The target is an acetyltransferase from Oscillatoriophycideae, possibly a single domain of it.

Target sequence: MSENEEVTPSDRDESAEDSTENSTLTDAEELVEVIAEFERYRERLVTETIAAAQKAKLPQKPALAKIEPELAKIDAGLESLRAQLAAITTNN

Starting nanobody, numbered sequentially: QVQLVESGGGLVQAGGSLRLSCAASGRISRSYVMGWFRQAPGKEREIVGAITWYVDLIYYADSVRGRVTISRDYAQNTVYLQMNSLKPEDTAVYYCAASRRIIDLYSIDEDEYDYWGQGTQVTVSS

Structure prediction before any mutation:
């Protein structure tokens, strides 16, 4: 585990009052949020693809195969984002 | 907070090409989705396409598929719309828009886009 003195926050829901707008999120905070958003998008894409196949009474395997290129791009992006986050939180 | 300014519009003959640019002032987060919309006279505004800023997931509307390309340039904080084989029907005001969240790229819901440019006129003469 990294020892870069980073606090392990449980979701910061404190609104900033000190004059700075949300456009100044730190890189680490942005990375956490973006990773979560891509994970949610990936889950939606898979879930909606399965649901559409079920509603149409079509096989799930070919339907999932159609979105595999997009899933691969998302997964590569997530791998890169997680590596960037790890580098920030473990760098010494 | 992001401000968007489109440029590159103008008059072009049918069959010609045009590249539109959308320059952003302010930080574009990795979570942003950038969209291109257009509104022809007397018609509702319609999506042209969209791209996720960080990952290159790209959507094109059927009406322009095969004739347009969306790309982005991180260093210049800019998104491009390259349009080829232009038709008089492509005459419209073109808008750049941005969503702060990863939205479904196939969404045509303008309410999901948080920031909008002022638009640039494209006129295609026959």

None of these binders was made or tested, so all structures and binding effects are predictions.

Q: What happens when the nanobody takes Y54G in CDR2 together with R100N in CDR3?

A: The pair is predicted to be deleterious. Tyr54 rests against the target's Gly77 and Leu81 and hydrogen-bonds to its Ser80 and Gln84, while the binder's Arg100 has no consistent partner. The mutant cannot be placed reliably on the target. Losing the tyrosine is a plausible cause, but the two substitutions are not separated.

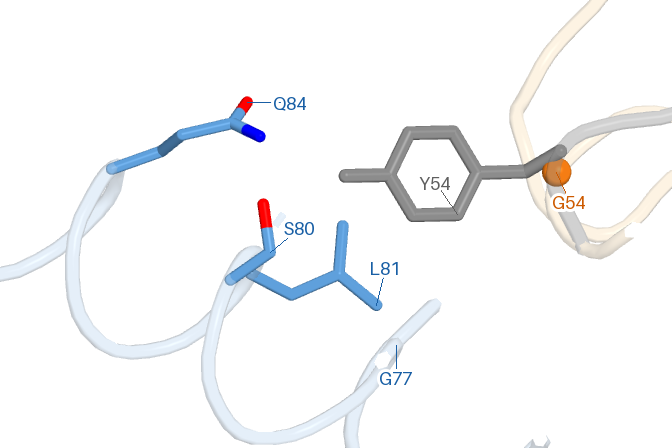
Y54G overlaid on the earlier pose, with the old side chain gray, the new residue orange, and target Gly77, Ser80, Leu81 and Gln84 blue. These views use one predicted model apiece and draw its polar contacts as dashes; the text goes by what most predictions agree on, which may be fewer bonds.

Q: How does L57Y, in CDR2, compare with the starting design?

A: It is a poorer predicted binder. Leu57 lies against the target's Tyr41, Glu70, Lys73 and Ile74, and with tyrosine there the binding position becomes uncertain. A longer, more rigid side chain may not fit among these helical residues.

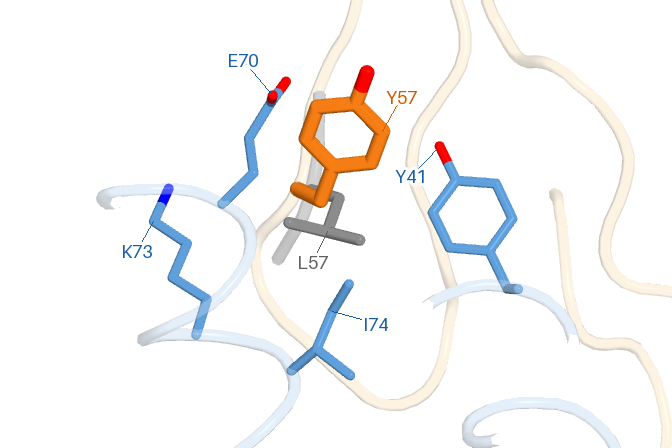
L57Y overlaid on the earlier pose, beside target Tyr41, Glu70, Lys73 and Ile74.

Q: And L57W, at the same position?

A: This mutant also scores below the starting design. No dependable arrangement emerges to replace the leucine's contacts. Tryptophan and tyrosine differ in polarity but share a bulky, flat shape, which suggests that space is the limit here.

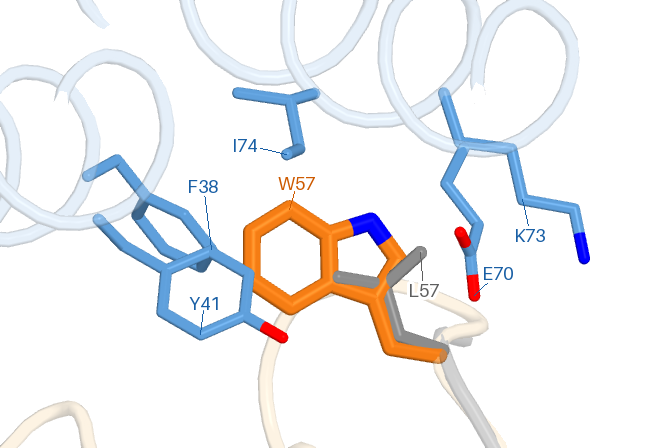
L57W overlaid on the earlier pose, among target Phe38, Tyr41, Glu70, Lys73 and Ile74.

Q: What does Y54E do by putting a negative charge in CDR2?

A: It is predicted to be about neutral and is not kept. Glutamate still touches the target's Leu81 but gives up the contact with Gly77 and the hydrogen bonds to Ser80 and Gln84. Meanwhile the binder's Thr52 comes to rest against target Phe38, which may offset those losses.

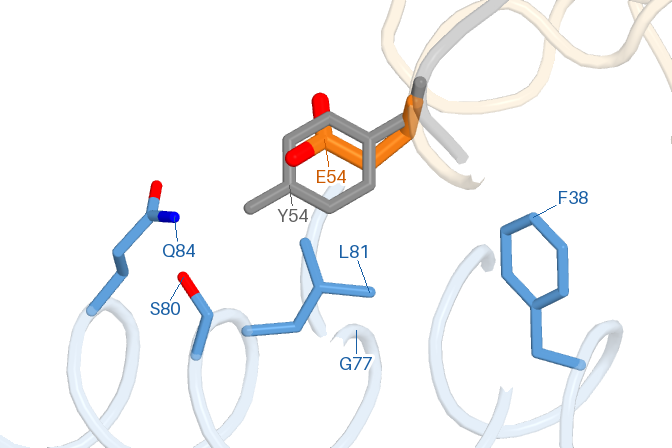
Y54E with target Phe38, Gly77, Ser80, Leu81 and Gln84.

Q: How does the design respond to T52F in CDR2?

A: The modelled interface improves, and this mutant becomes the working design. In the starting design Thr52 has no lasting contact, whereas Phe52 meets the target's Phe38 and Tyr41. These aromatic residues lie about a helical turn apart, and a phenyl ring probably covers their nonpolar surface better than a short, polar threonine can.

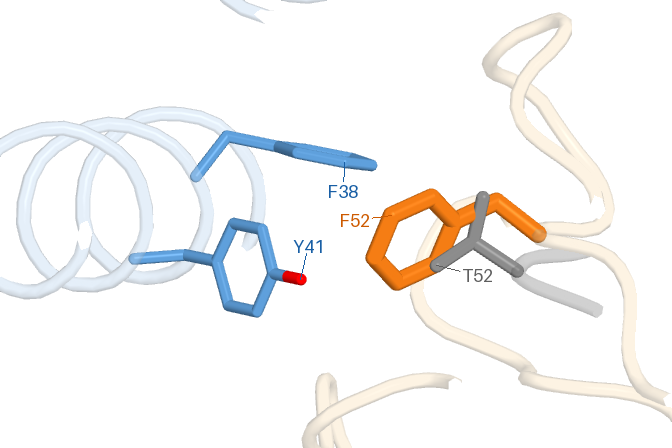
T52F beside target Phe38 and Tyr41.

Q: With Phe52 in place, what is the effect of V55Q in CDR2?

A: It brings a predicted loss. Valine contacts both Phe38 and Lys73 of the target, while glutamine retains only Phe38. Lysine has a nonpolar stem beneath its charged tip, so a compact hydrophobic group may suit this spot better than a flexible amide.

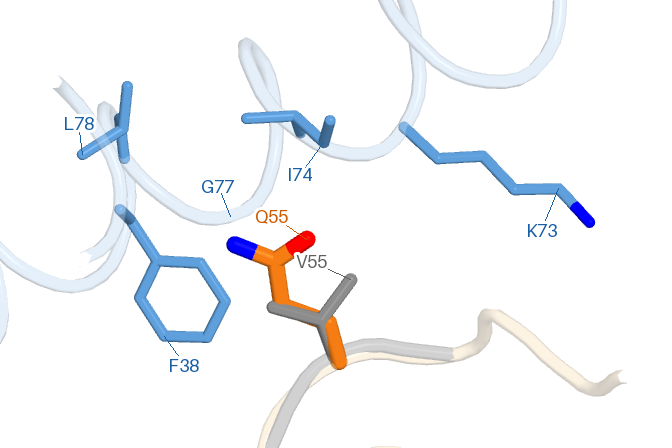
V55Q, with the earlier binder overlaid on the new pose, near target Phe38, Lys73, Ile74, Gly77 and Leu78.

Q: What follows from I102N in CDR3?

A: The predicted loss is large. Ile102 nestles against the target's Glu37, Phe38 and Tyr41 and makes a backbone hydrogen bond with Glu37. With asparagine, no trustworthy complex is found. The two side chains are similar in size, so the likely problem is putting a polar group against an aromatic patch.

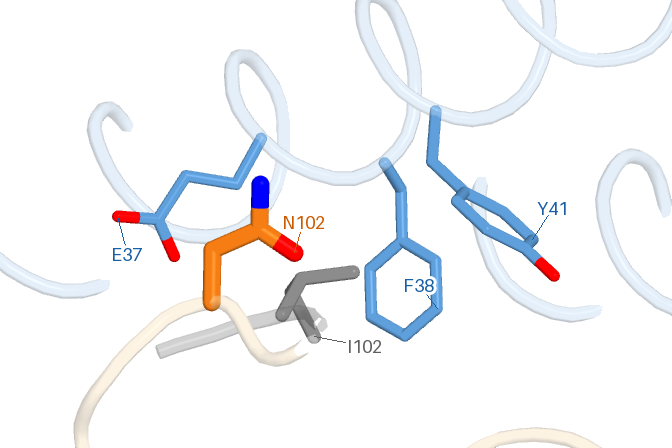
I102N with target Glu37, Phe38 and Tyr41.

Q: How does R30Y, in CDR1, fare?

A: Predicted binding is essentially unchanged, and the working design keeps its arginine. Arg30 forms a salt bridge with the target's Glu30, hydrogen-bonds to its Gln84, and lies along its Leu31, Val34 and Leu81. Tyrosine preserves only the nonpolar contacts, which suggests that covering this hydrophobic surface is much of the position's job.

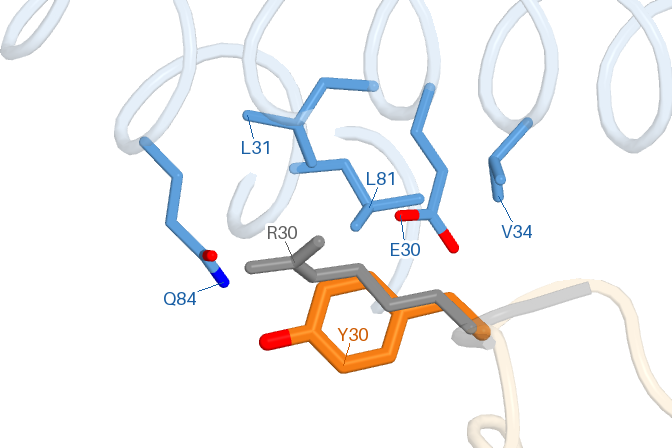
R30Y among target Glu30, Leu31, Val34, Leu81 and Gln84.

Q: Back in CDR2, what does V55N do?

A: It is predicted to be strongly deleterious. Where valine sits snugly against target Phe38 and Lys73, asparagine only grazes them. Both amides thus fall short of valine, and the shorter one may suffer more because it offers even less nonpolar surface.

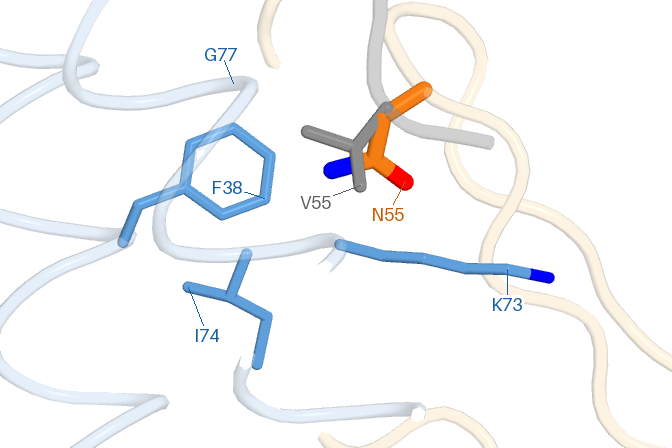
V55N near target Phe38, Lys73, Ile74 and Gly77.

Q: What comes of combining I58T in CDR2 with Y106E in CDR3?

A: The pair gives a predicted gain, and both substitutions join the working design. Position 58 has no regular contact before or after. Tyr106 only brushes the target's Glu48, and Glu106 finds no stable partner. The contacts do not explain the gain, and neither substitution can be credited alone.

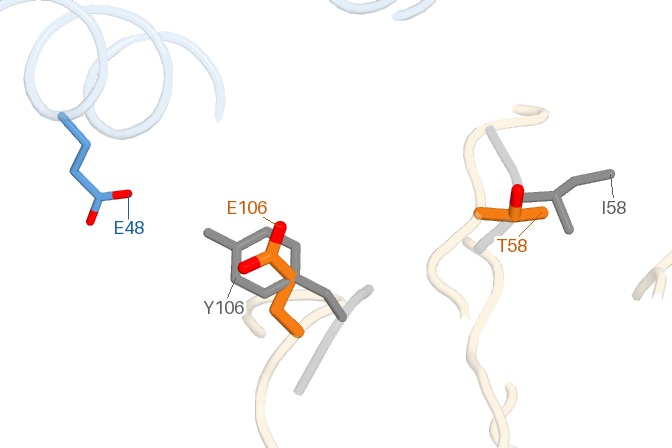
Y106E and I58T, shown with target Glu48.

Q: How do F52Y and D56Y, both in CDR2, perform together?

A: The modelled interface deteriorates. The nanobody sits differently on the target, and Tyr52 keeps the phenylalanine's contact with target Phe38 but not with Tyr41. The backbone hydrogen bond between Asp56 and target Lys73 also disappears, with Tyr56 making no consistent contact. Either substitution could be behind the shift.

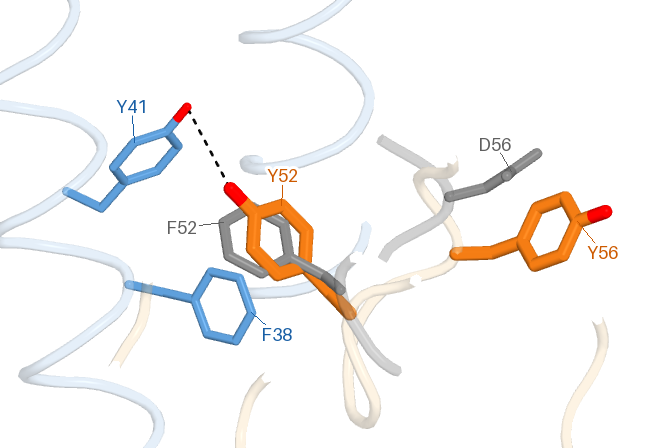
D56Y and F52Y, shown with target Phe38 and Tyr41.

Q: What about V33T in CDR1 paired with L57A in CDR2?

A: The mutant scores about level with the working design and is not adopted. Position 33 does not engage the target in either form. Leu57 touches target Glu70 and Ile74, whereas Ala57 touches Lys73 instead, and the binder's Tyr54 loses its contact with target Gly77. A small residue at 57 seems tolerable, at least in this pairing.

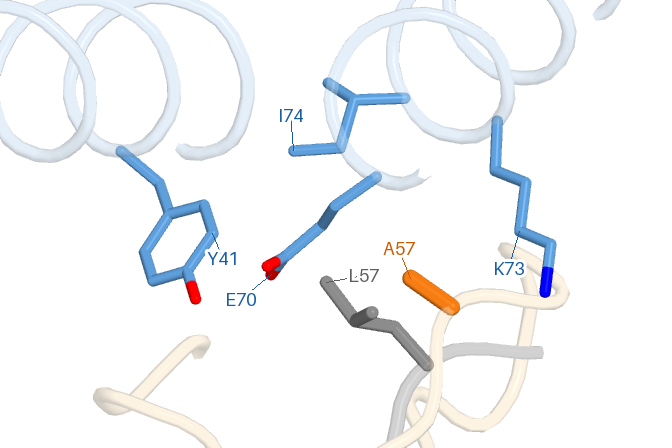
L57A among target Tyr41, Glu70, Lys73 and Ile74.

Q: What is the result of R27A in CDR1 with D56S in CDR2?

A: This is a poorer predicted binder. Alanine removes the salt bridge from Arg27 to target Glu30, while Ser56 preserves the backbone hydrogen bond to target Lys73. Elsewhere, the binder's Asp104 loses its salt bridge with target Arg44. The missing charge pairs may account for the decline, though each substitution's share is unknown.

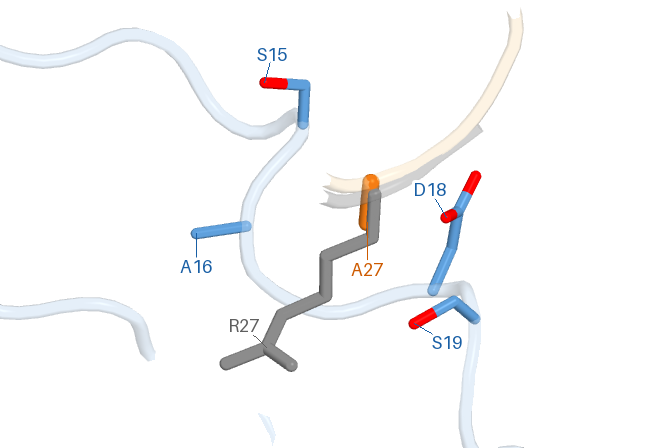
R27A, with the earlier binder overlaid on the new pose, near target Ser15, Ala16, Asp18 and Ser19.

Q: Where does F52S in CDR2 plus R101L in CDR3 leave the design?

A: The mutant scores far below the working design. Serine only skims target Phe38, where phenylalanine covered both Phe38 and Tyr41. The salt bridge from Arg101 to target Glu37 gives way to a faint leucine contact, and the binder's Tyr54 slips off target Gly77. Aromatic packing and a charge pair vanish together, so both may contribute.

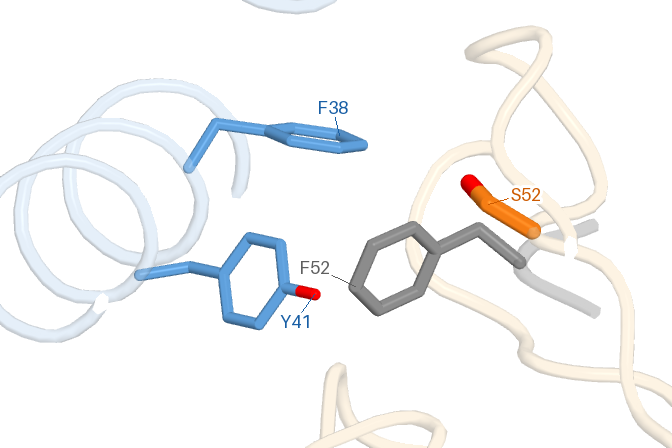
F52S beside target Phe38 and Tyr41.

Q: What does the CDR1 substitution V33T do on its own?

A: It is predicted to be beneficial and enters the working design. Threonine resembles valine with a hydroxyl in place of one methyl, but neither consistently reaches the target, so the contacts offer no explanation. Since V33T with L57A was about neutral, the alanine probably carried a cost that cancelled this gain.

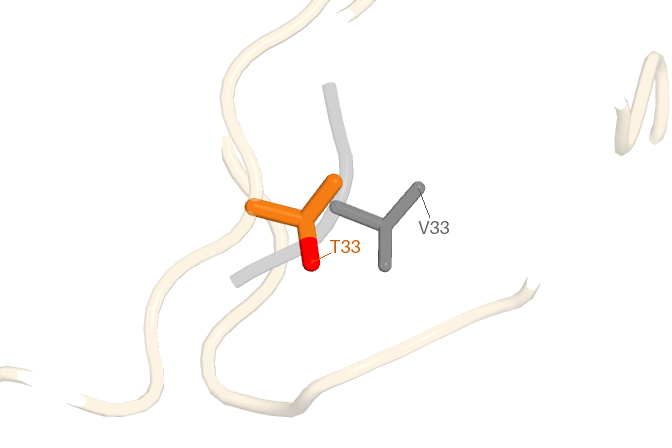
V33T, with no target residue close enough to be drawn.

Q: How does L105F, in CDR3, turn out?

A: It is a predicted loss, and leucine stays. Both side chains make only glancing contact with target Tyr41, so the larger ring gains no real packing. The contacts do not reveal why it does worse.

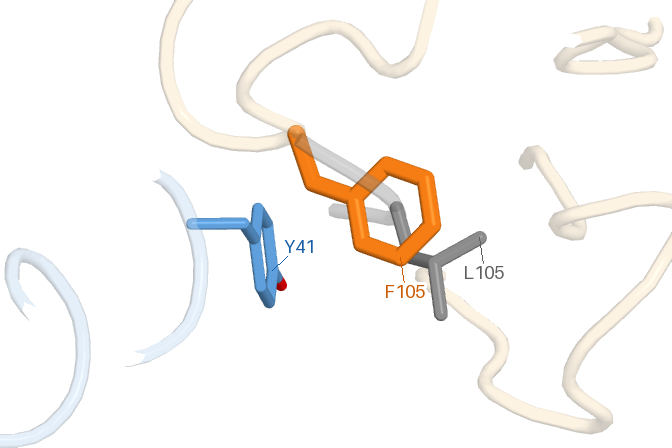
L105F near target Tyr41.

Q: What happens with an aromatic ring at CDR2 position 55, in V55Y?

A: The modelled interface deteriorates sharply. Valine's fit against target Phe38 and Lys73 gives way to a complex too uncertain to interpret. Tyrosine is probably too large, and together with the glutamine and asparagine mutants this points to a site that prefers a small, nonpolar side chain.

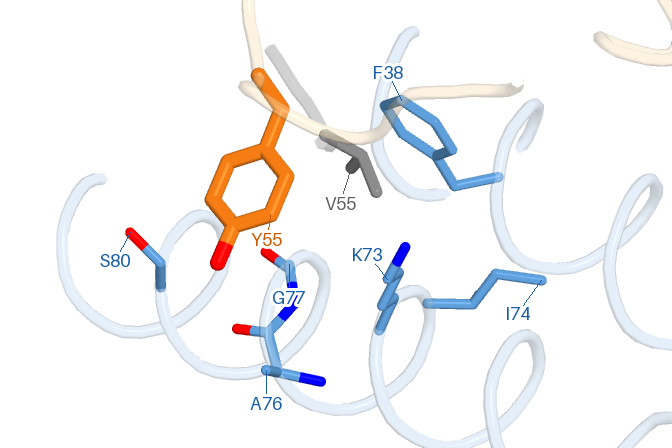
V55Y with target Phe38, Lys73, Ile74, Ala76, Gly77 and Ser80.

The best design overall carries V33T, T52F, I58T and Y106E. It is a far better predicted binder than the starting nanobody, although its interface is modelled with only moderate confidence.

Final sequence: QVQLVESGGGLVQAGGSLRLSCAASGRISRSYTMGWFRQAPGKEREIVGAIFWYVDLTYYADSVRGRVTISRDYAQNTVYLQMNSLKPEDTAVYYCAASRRIIDLESIDEDEYDYWGQGTQVTVSS

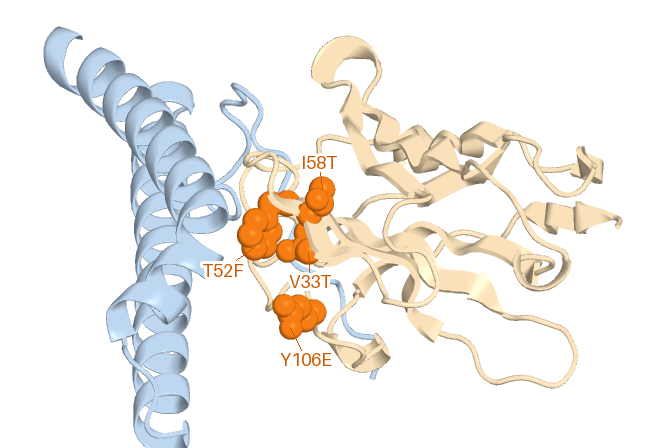
The whole final complex, with the target pale blue, the binder pale orange, and side chains that differ from the start as orange spheres.

The predictions favor a binder that covers the target's helical surface around Phe38 and Tyr41 with well-fitted nonpolar side chains. On the nanobody, that means phenylalanine at 52, isoleucine at 102 and a compact valine at 55, which also reaches target Lys73. At 57, a medium-sized leucine against target Glu70 and Ile74 looks best among the residues tried.

Around this core, the models allow more latitude. Binder position 30 accepts arginine or tyrosine, both able to cover target Leu31 and Val34. Tyr54 rests on target Gly77 and Leu81 and hydrogen-bonds to Ser80 and Gln84, though glutamate does about as well in the starting design. Backbone hydrogen bonds link binder positions 56 and 102 to target Lys73 and Glu37, and in the final model salt bridges join the binder's Arg30 and Asp104 to target Asp27 and Arg44, respectively. The binder's Thr33, and Thr58 with Glu106 as a pair, are favored for reasons the contacts do not show.

The predictions argue against polar amides at 55 or 102, bulky rings at 55 or 57, and phenylalanine at 105. With less certainty, because the substitutions came in pairs, they also discourage glycine at 54, serine or tyrosine at 52, and removing the arginines at 27 and 101.